Nanobody variants against a DUF2218 domain-containing protein

The target is a DUF2218 domain-containing protein from Gammaproteobacteria.

Target sequence: MTLSATAHVVTATPARYINRLCKHFAHRVPVSHDEQQGRIEFDLGLGLLRAEGDGLTLAVESATPEGLERLKEIVGSHFVRVAWQEELDLEWSA

Starting nanobody, numbered sequentially along the chain: DVQLQASGGGSVQAGGSLRLSCVASQNIDNHVPMGWYRQVPGSQRERVALIYNDKTDYAGSVEGRFTISRDNAKNSIYLQMNNLKPEDSAVYYCRALSSRTYWGQGTQVTVSS

Predicted structure:
Amino acid sequence: MTLSATAHVVTATPARYINRLCKHFAHRVPVSHDEQQGRIEFDLGLGLLRAEGDGLTLAVESATPEGLERLKEIVGSHFVRVAWQEELDLEWSA
Amino acid sequence: DVQLQASGGGSVQAGGSLRLSCVASQNIDNHVPMGWYRQVPGSQRERVALIYNDKTDYAGSVEGRFTISRDNAKNSIYLQMNNLKPEDSAVYYCRALSSRTYWGQGTQVTVSS
């Protein structure tokens, strides 16, 4: 069973954030990305980034609730650090 | 979860000063971007000042008059507001960006001419 959570952020520059986040994690784990999406393969599960609608969707998946919460923390904390000057609210669906 | 408590608002004459405080319920450090925002009823919340790792950013309308600072030992950020103007009147909110966005309850600042 795979648990998942998503967060959507309004931004004019989703490709920029996909690139910065994916390059950050590429030093540690397998990553693939382009201007529209990113995939980060953590030991605990999966991080997904997608340019869609008016911004960027972040998603995390894990087999356990503990893994899911940890991935929200890992992906979310790094995103907000690169986006610290943005007018944004980061809220996870689960 | 992080809870944020903002305080220090009040009424002051134009030209006066106030210092706002925001205390976090958990340890916050330089790696947690934080800031102050303000809102007048009927308008969108606007950015006032941000702080992240020794870097600060200010809205043009307050630059030179307002100073944001951080005291990690007290899990707090502050906003020193000098030379206040009536247009600074608003509800002021603090914000923390961790793995998600946290907002504090507002504190009212009222500046009379």

All structures and effects on binding described here are computed estimates, and none has been tested by experiment.

1. There is reason to expect that mutating the binder's proline 33 to tryptophan, in CDR1, makes binding weaker. Pro33 rests against the target's Trp84, whereas the variant cannot be placed reliably on the target. The large indole may need more room than this site offers. The starting design remains the current lead.

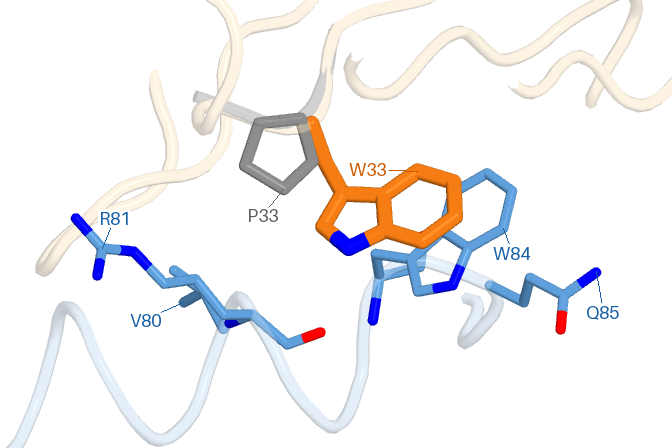
Proline 33 to tryptophan, laid onto the earlier pose, with the old side chain gray, the new one orange and target Val80, Arg81, Trp84 and Gln85 blue. Each close-up shows one of several predicted models, with close polar atoms joined by dashes; the description keeps to bonds found in a majority of the models.

2. Proline 33 to valine is evaluated next, and the prediction is favorable. Valine, also compact and nonpolar, keeps the contact with target Trp84. Binder Ser99 gains a contact with target Gly76, while binder Leu50, Arg100 and Thr101 lose theirs with target Gln85, Glu91 and Asp89, respectively. These shifts do not readily explain the gain. The variant becomes the current lead.

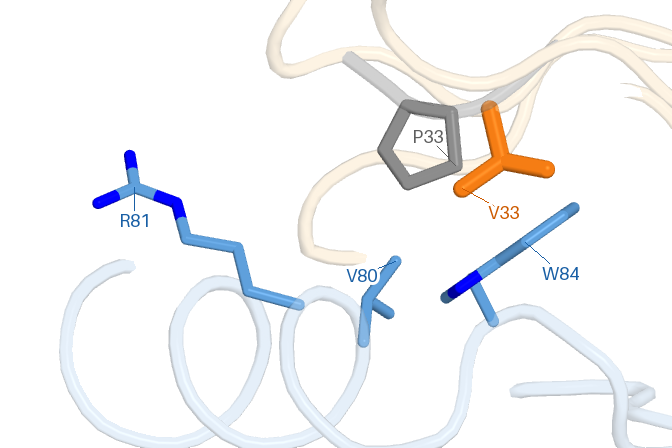
Proline 33 to valine, with target Val80, Arg81 and Trp84.

3. Incorporating serine 99 to leucine, in CDR3, is predicted to reduce affinity sharply. Ser99 lies against the target's helical Glu73 and Gly76 and makes a backbone hydrogen bond to its Trp92. With leucine, no dependable complex emerges. A branched, wholly nonpolar side chain may suit this charged surface poorly, and the mutation is dropped.

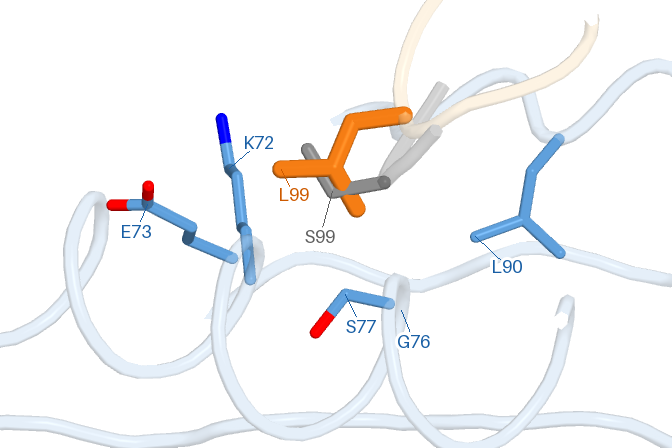
Serine 99 to leucine, with target Lys72, Glu73, Gly76, Ser77 and Leu90.

4. A variant combining tyrosine 52 to alanine, aspartate 57 to serine and arginine 100 to glutamine is built from the current lead, and is predicted to be the weaker binder. In CDR2, Tyr52 contacts target Arg81 and Trp84, and Asp57 also meets Trp84; in CDR3, Arg100 only grazes the target. The variant's placement is uncertain. Stripping cover from Trp84 is a plausible cause, but no mutation can be singled out, and none is kept.

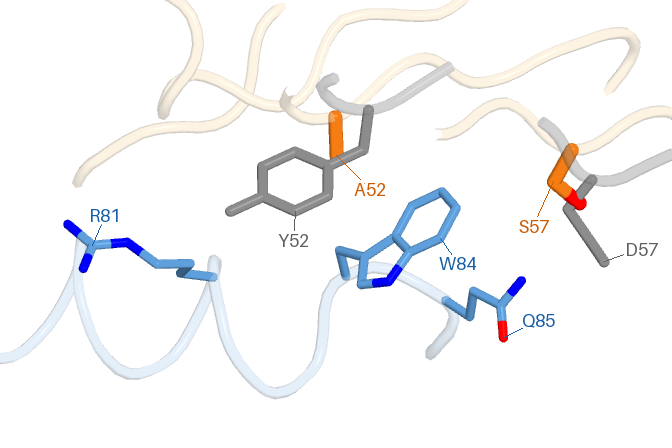
Aspartate 57 to serine and tyrosine 52 to alanine, with target Arg81, Trp84 and Gln85.

5. Provided arginine 100 is changed to isoleucine, the binder's modeled hold loosens greatly. Arg100 merely brushes target Leu90 and Trp92, so its contacts do not explain why the variant lacks a credible binding position. Its charge may matter near this acidic surface, or a β-branched residue may disturb CDR3. Arginine stays.

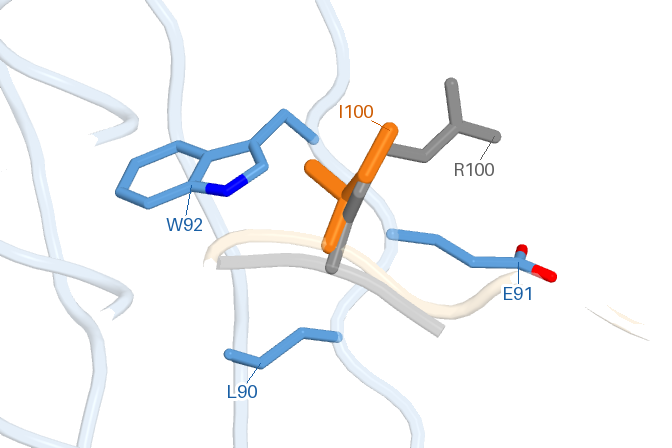
Arginine 100 to isoleucine, with target Leu90, Glu91 and Trp92.

6. There is reason to expect that arginine 95 to lysine, leucine 97 to lysine and serine 99 to tyrosine, together in CDR3, make binding much stronger. Lys95 replaces a hydrogen bond to the backbone of target Leu88 with salt bridges to Glu87 and Asp89. Lys97 keeps leucine's contact with target Val80 and gives up Leu88 and Leu90, gaining a salt bridge to Asp89 and a hydrogen bond to the Glu86 backbone. Tyr99 retains serine's contacts, extends along the target helix to Lys72 and Glu69, and hydrogen-bonds to the latter. Elsewhere, binder Tyr37 hydrogen-bonds to target Glu87 and binder Leu50 regains Gln85, while binder Thr101 loses its hydrogen bonds to Leu90. Lysines plausibly complement the acidic loop, and tyrosine offers the helix both a flat ring and a polar tip, though the credit cannot be divided. All three mutations enter the current lead.

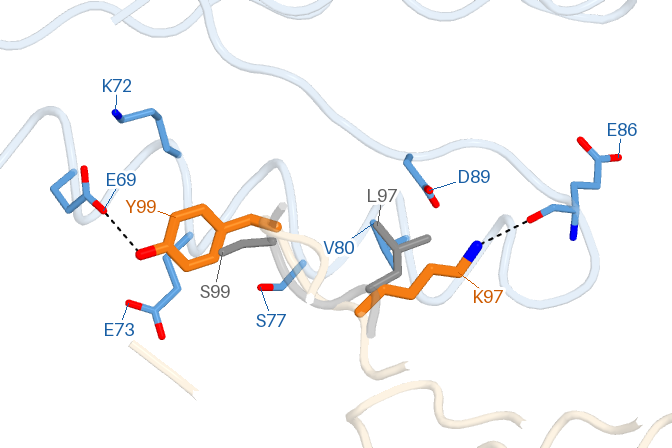
Serine 99 to tyrosine and leucine 97 to lysine, with target Glu69, Lys72, Glu73, Ser77, Val80, Glu86 and Asp89.

7. Serine 98 to proline is evaluated, and the computed verdict is strongly unfavorable. Ser98 makes only glancing contact with target Ser77 and Val80, yet the variant finds no convincing fit. Proline restricts the backbone and removes its amide hydrogen, which could misalign the binder's neighboring Lys97 and Tyr99. Serine is retained.

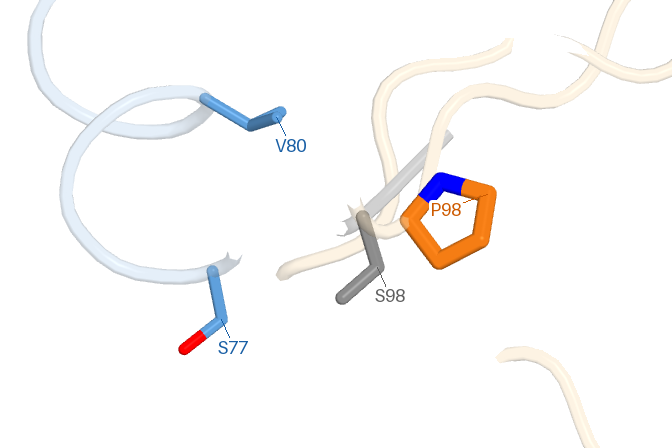
Serine 98 to proline, with target Ser77 and Val80.

8. Incorporating valine 33 to serine is expected to reduce affinity greatly. Val33 meets target Trp84, and the serine variant has no trustworthy bound arrangement. A small hydroxyl-bearing side chain probably offers the indole too little nonpolar surface. The current lead is unchanged.

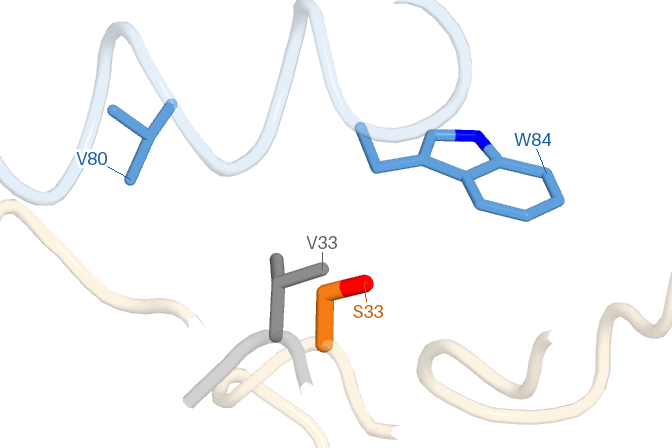
Valine 33 to serine, with target Val80 and Trp84.

9. The valine 33 to proline variant, built from the current lead, is predicted to be the stronger binder. The restored proline contacts target Arg81 as well as Trp84. Binder Lys97 gains a hydrogen bond to the Trp84 backbone while losing its Val80 contact and Asp89 salt bridge. The preference seen in variant 2 is thus reversed, suggesting that the best residue here depends on the CDR3 beside it. This variant becomes the current lead.

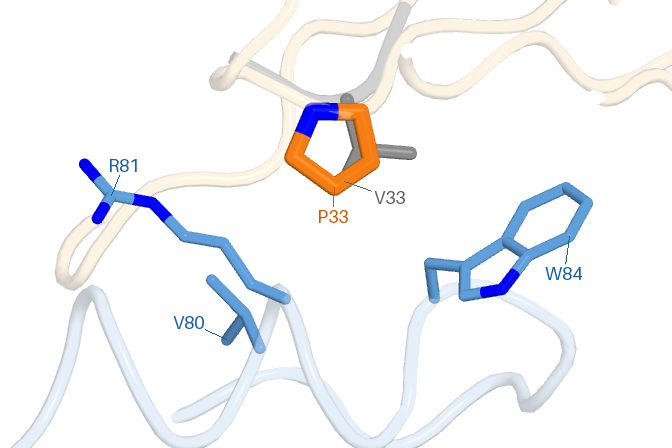
Valine 33 to proline, with target Val80, Arg81 and Trp84.

10. Provided lysine 55 is changed to leucine, in CDR2, the binder's predicted hold loosens considerably. Lys55 lies against target Trp84; with leucine, the complex cannot be modeled with confidence. Lysine's long, flexible chain and positive tip can both favor an aromatic partner, and leucine may supply neither the reach nor the charge required. Lysine stays.

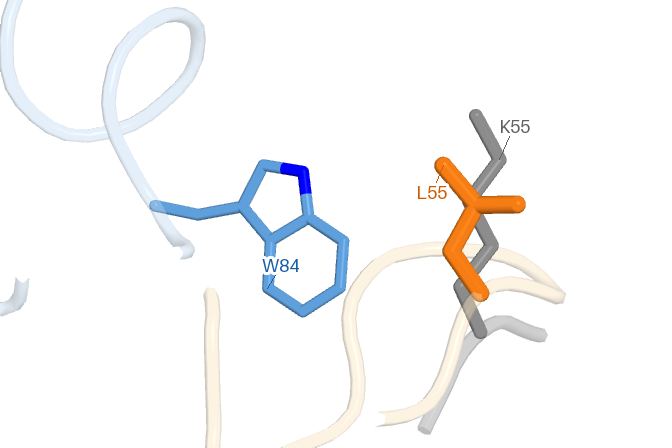
Lysine 55 to leucine, with target Trp84.

11. There is reason to expect that asparagine 30 to isoleucine, valine 32 to leucine and tyrosine 52 to leucine jointly make binding weaker. Position 30, in CDR1, has no lasting target contact either way, while Leu32 newly reaches target Ser77 and Arg81. Leu52 keeps target Trp84 but loses Arg81. Binder Pro33 gains target Val80, and binder Lys97 loses its hydrogen bond to the Trp84 backbone. Removing the aromatic ring beside Arg81 may contribute, but that change is not isolated. The set is discarded.

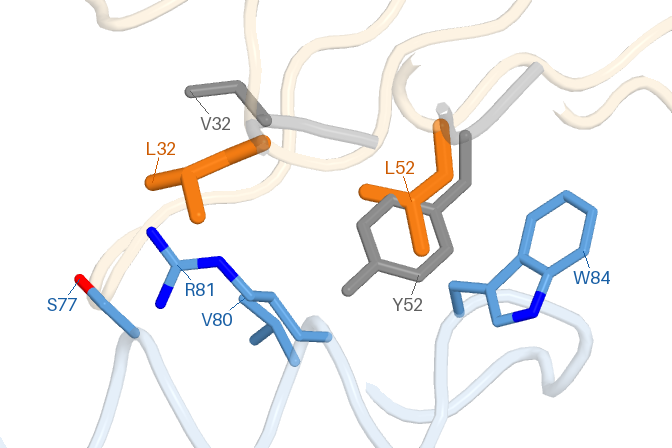
Tyrosine 52 to leucine and valine 32 to leucine, with target Ser77, Val80, Arg81 and Trp84.

12. Threonine 56 to arginine, serine 98 to glycine and tyrosine 99 to phenylalanine are evaluated together, and the prediction is very unfavorable. Binder Thr56, in CDR2, and Ser98 hardly meet the target, whereas Tyr99 hydrogen-bonds to target Glu69. The variant yields no reliable docking. Phenylalanine lacks the hydroxyl for that bond, and glycine may make CDR3 too flexible, but the causes cannot be separated. None is adopted.

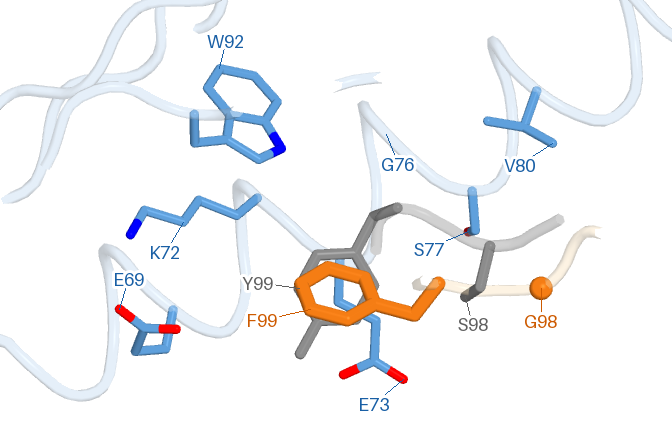
Tyrosine 99 to phenylalanine and serine 98 to glycine, with target Glu69, Lys72, Glu73, Gly76, Ser77, Val80 and Trp92.

13. Incorporating histidine 31 to glutamine, proline 33 to isoleucine and arginine 100 to lysine is predicted to reduce affinity substantially. Gln31, in CDR1, keeps histidine's contact with target Arg81 and adds a hydrogen bond to it. Ile33 keeps target Trp84 but trades Arg81 for Val80. In the current lead, Arg100 forms a salt bridge with target Glu69, despite the like charge of target Lys72 nearby; Lys100 makes no persistent contact. Binder Lys97 regains target Val80 and Asp89 but loses its hydrogen bonds to the Trp84 and Glu86 backbone. The losses apparently outweigh the gains, and all three mutations are dropped.

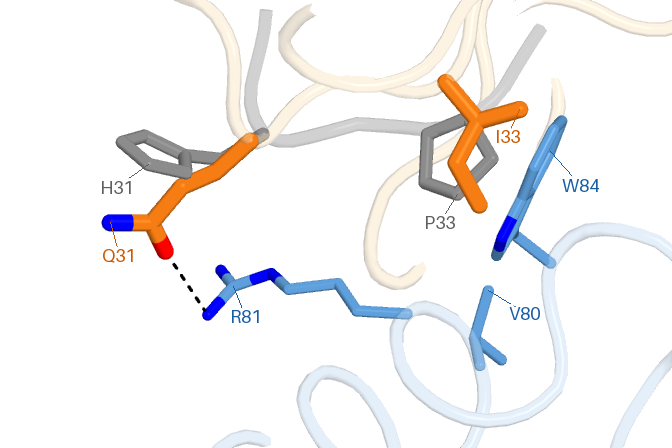
Proline 33 to isoleucine and histidine 31 to glutamine, with target Val80, Arg81 and Trp84.

14. The serine 98 to glutamine variant is built from the current lead and is modeled as the weaker binder. Like serine, glutamine only skims target Ser77 and Val80, and binder Lys97 gains a contact with Val80. The contacts leave the decline unexplained. Serine remains.

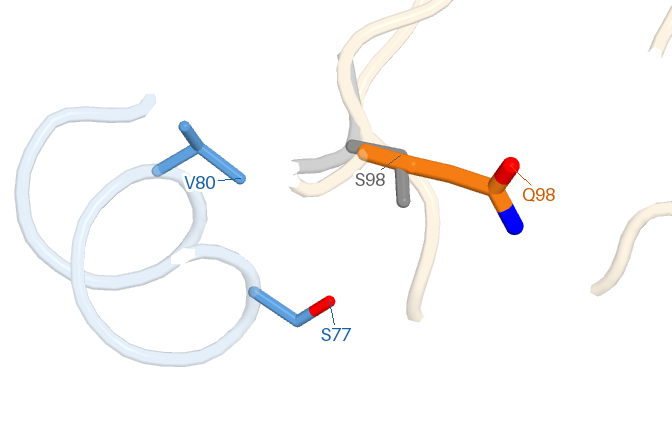
Serine 98 to glutamine, with target Ser77 and Val80.

15. Provided valine 32 to leucine is the only mutation, the binder's hold is expected to stay about the same. Neither side chain contacts the target consistently. Binder Ser98 gains a hydrogen bond to target Ser77, while binder Arg47 loses one to the Gln85 backbone. This suggests that the decline in variant 11 involves its other mutations. The current lead keeps valine.

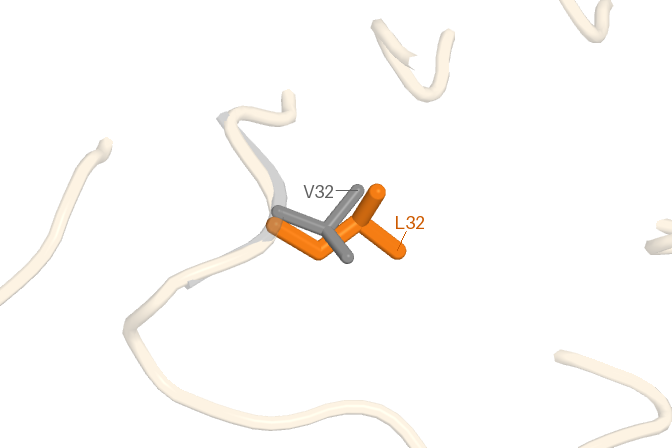
Valine 32 to leucine, with no target residue close enough to be drawn.

16. There is reason to expect that leucine 50 to tyrosine, serine 98 to proline and tyrosine 99 to isoleucine together make binding much weaker. Leu50, in CDR2, contacts target Trp84 and Gln85, and Tyr99 spans the target helix; where the variant would sit is unclear. Pro98 alone is strongly unfavorable in variant 7, so little can be inferred about the other mutations. None is carried forward.

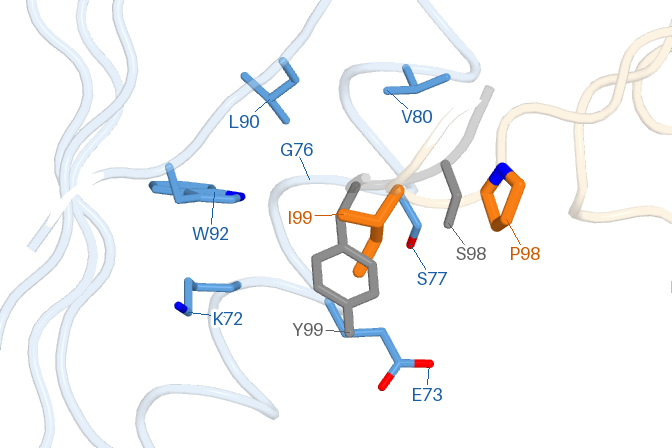
Tyrosine 99 to isoleucine and serine 98 to proline, with target Lys72, Glu73, Gly76, Ser77, Val80, Leu90 and Trp92.

17. Leucine 50 to valine is evaluated, and the predicted effect is unfavorable. The shorter side chain still meets target Trp84 but no longer reaches Gln85. The binder's framework Arg47 moves against target Gln85 and Glu87, apparently without compensating. Leucine is retained.

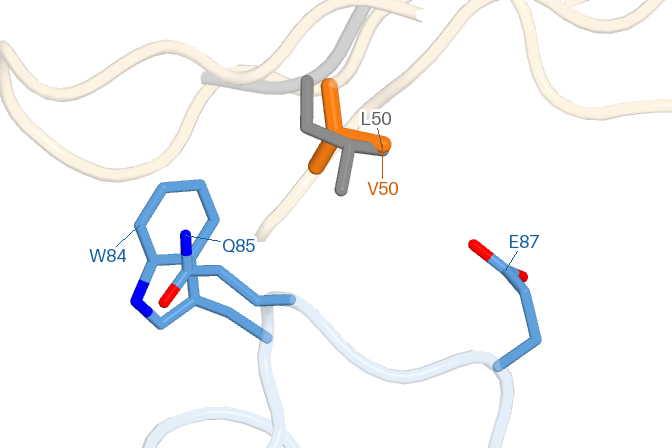
Leucine 50 to valine, with target Trp84, Gln85 and Glu87.

The best design overall is variant 9, which differs from the start by arginine 95 to lysine, leucine 97 to lysine and serine 99 to tyrosine. It is predicted to bind far better than the starting nanobody, and its interface is modeled with moderate confidence.

Final sequence: DVQLQASGGGSVQAGGSLRLSCVASQNIDNHVPMGWYRQVPGSQRERVALIYNDKTDYAGSVEGRFTISRDNAKNSIYLQMNNLKPEDSAVYYCKAKSYRTYWGQGTQVTVSS

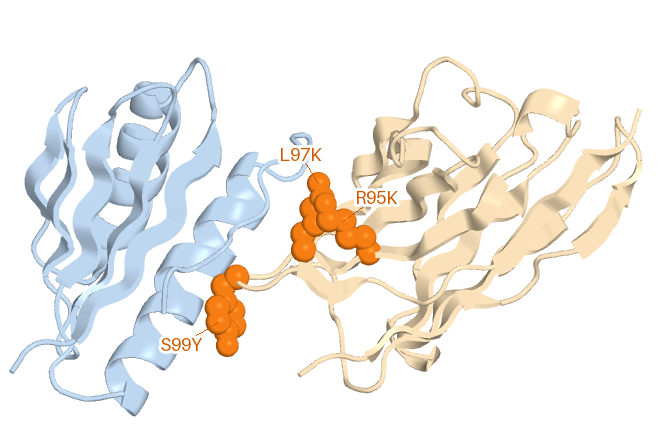
The final complex, with the target pale blue, the binder pale orange and the side chains that differ from the start as orange spheres.

The predictions favor a binder that surrounds the target's Trp84 with Pro33, Leu50, Tyr52, Lys55 and Asp57, while its His31, Pro33 and Tyr52 meet target Arg81. Position 33 does best compact and nonpolar, position 50 with leucine's reach, and position 55 with a long, positive side chain. The target's acidic loop, from Glu86 to Asp89, appears to suit positive charge and hydrogen-bond donors, supplied by binder Lys95, Lys97 and Tyr37. Along the target helix from Glu69 to Gly76, the models favor a polar aromatic residue at binder position 99, with arginine at 100 and serine at 98 beside it. They disfavor tryptophan or serine at 33, valine at 50, leucine at 55, proline or glutamine at 98, leucine at 99 and isoleucine at 100.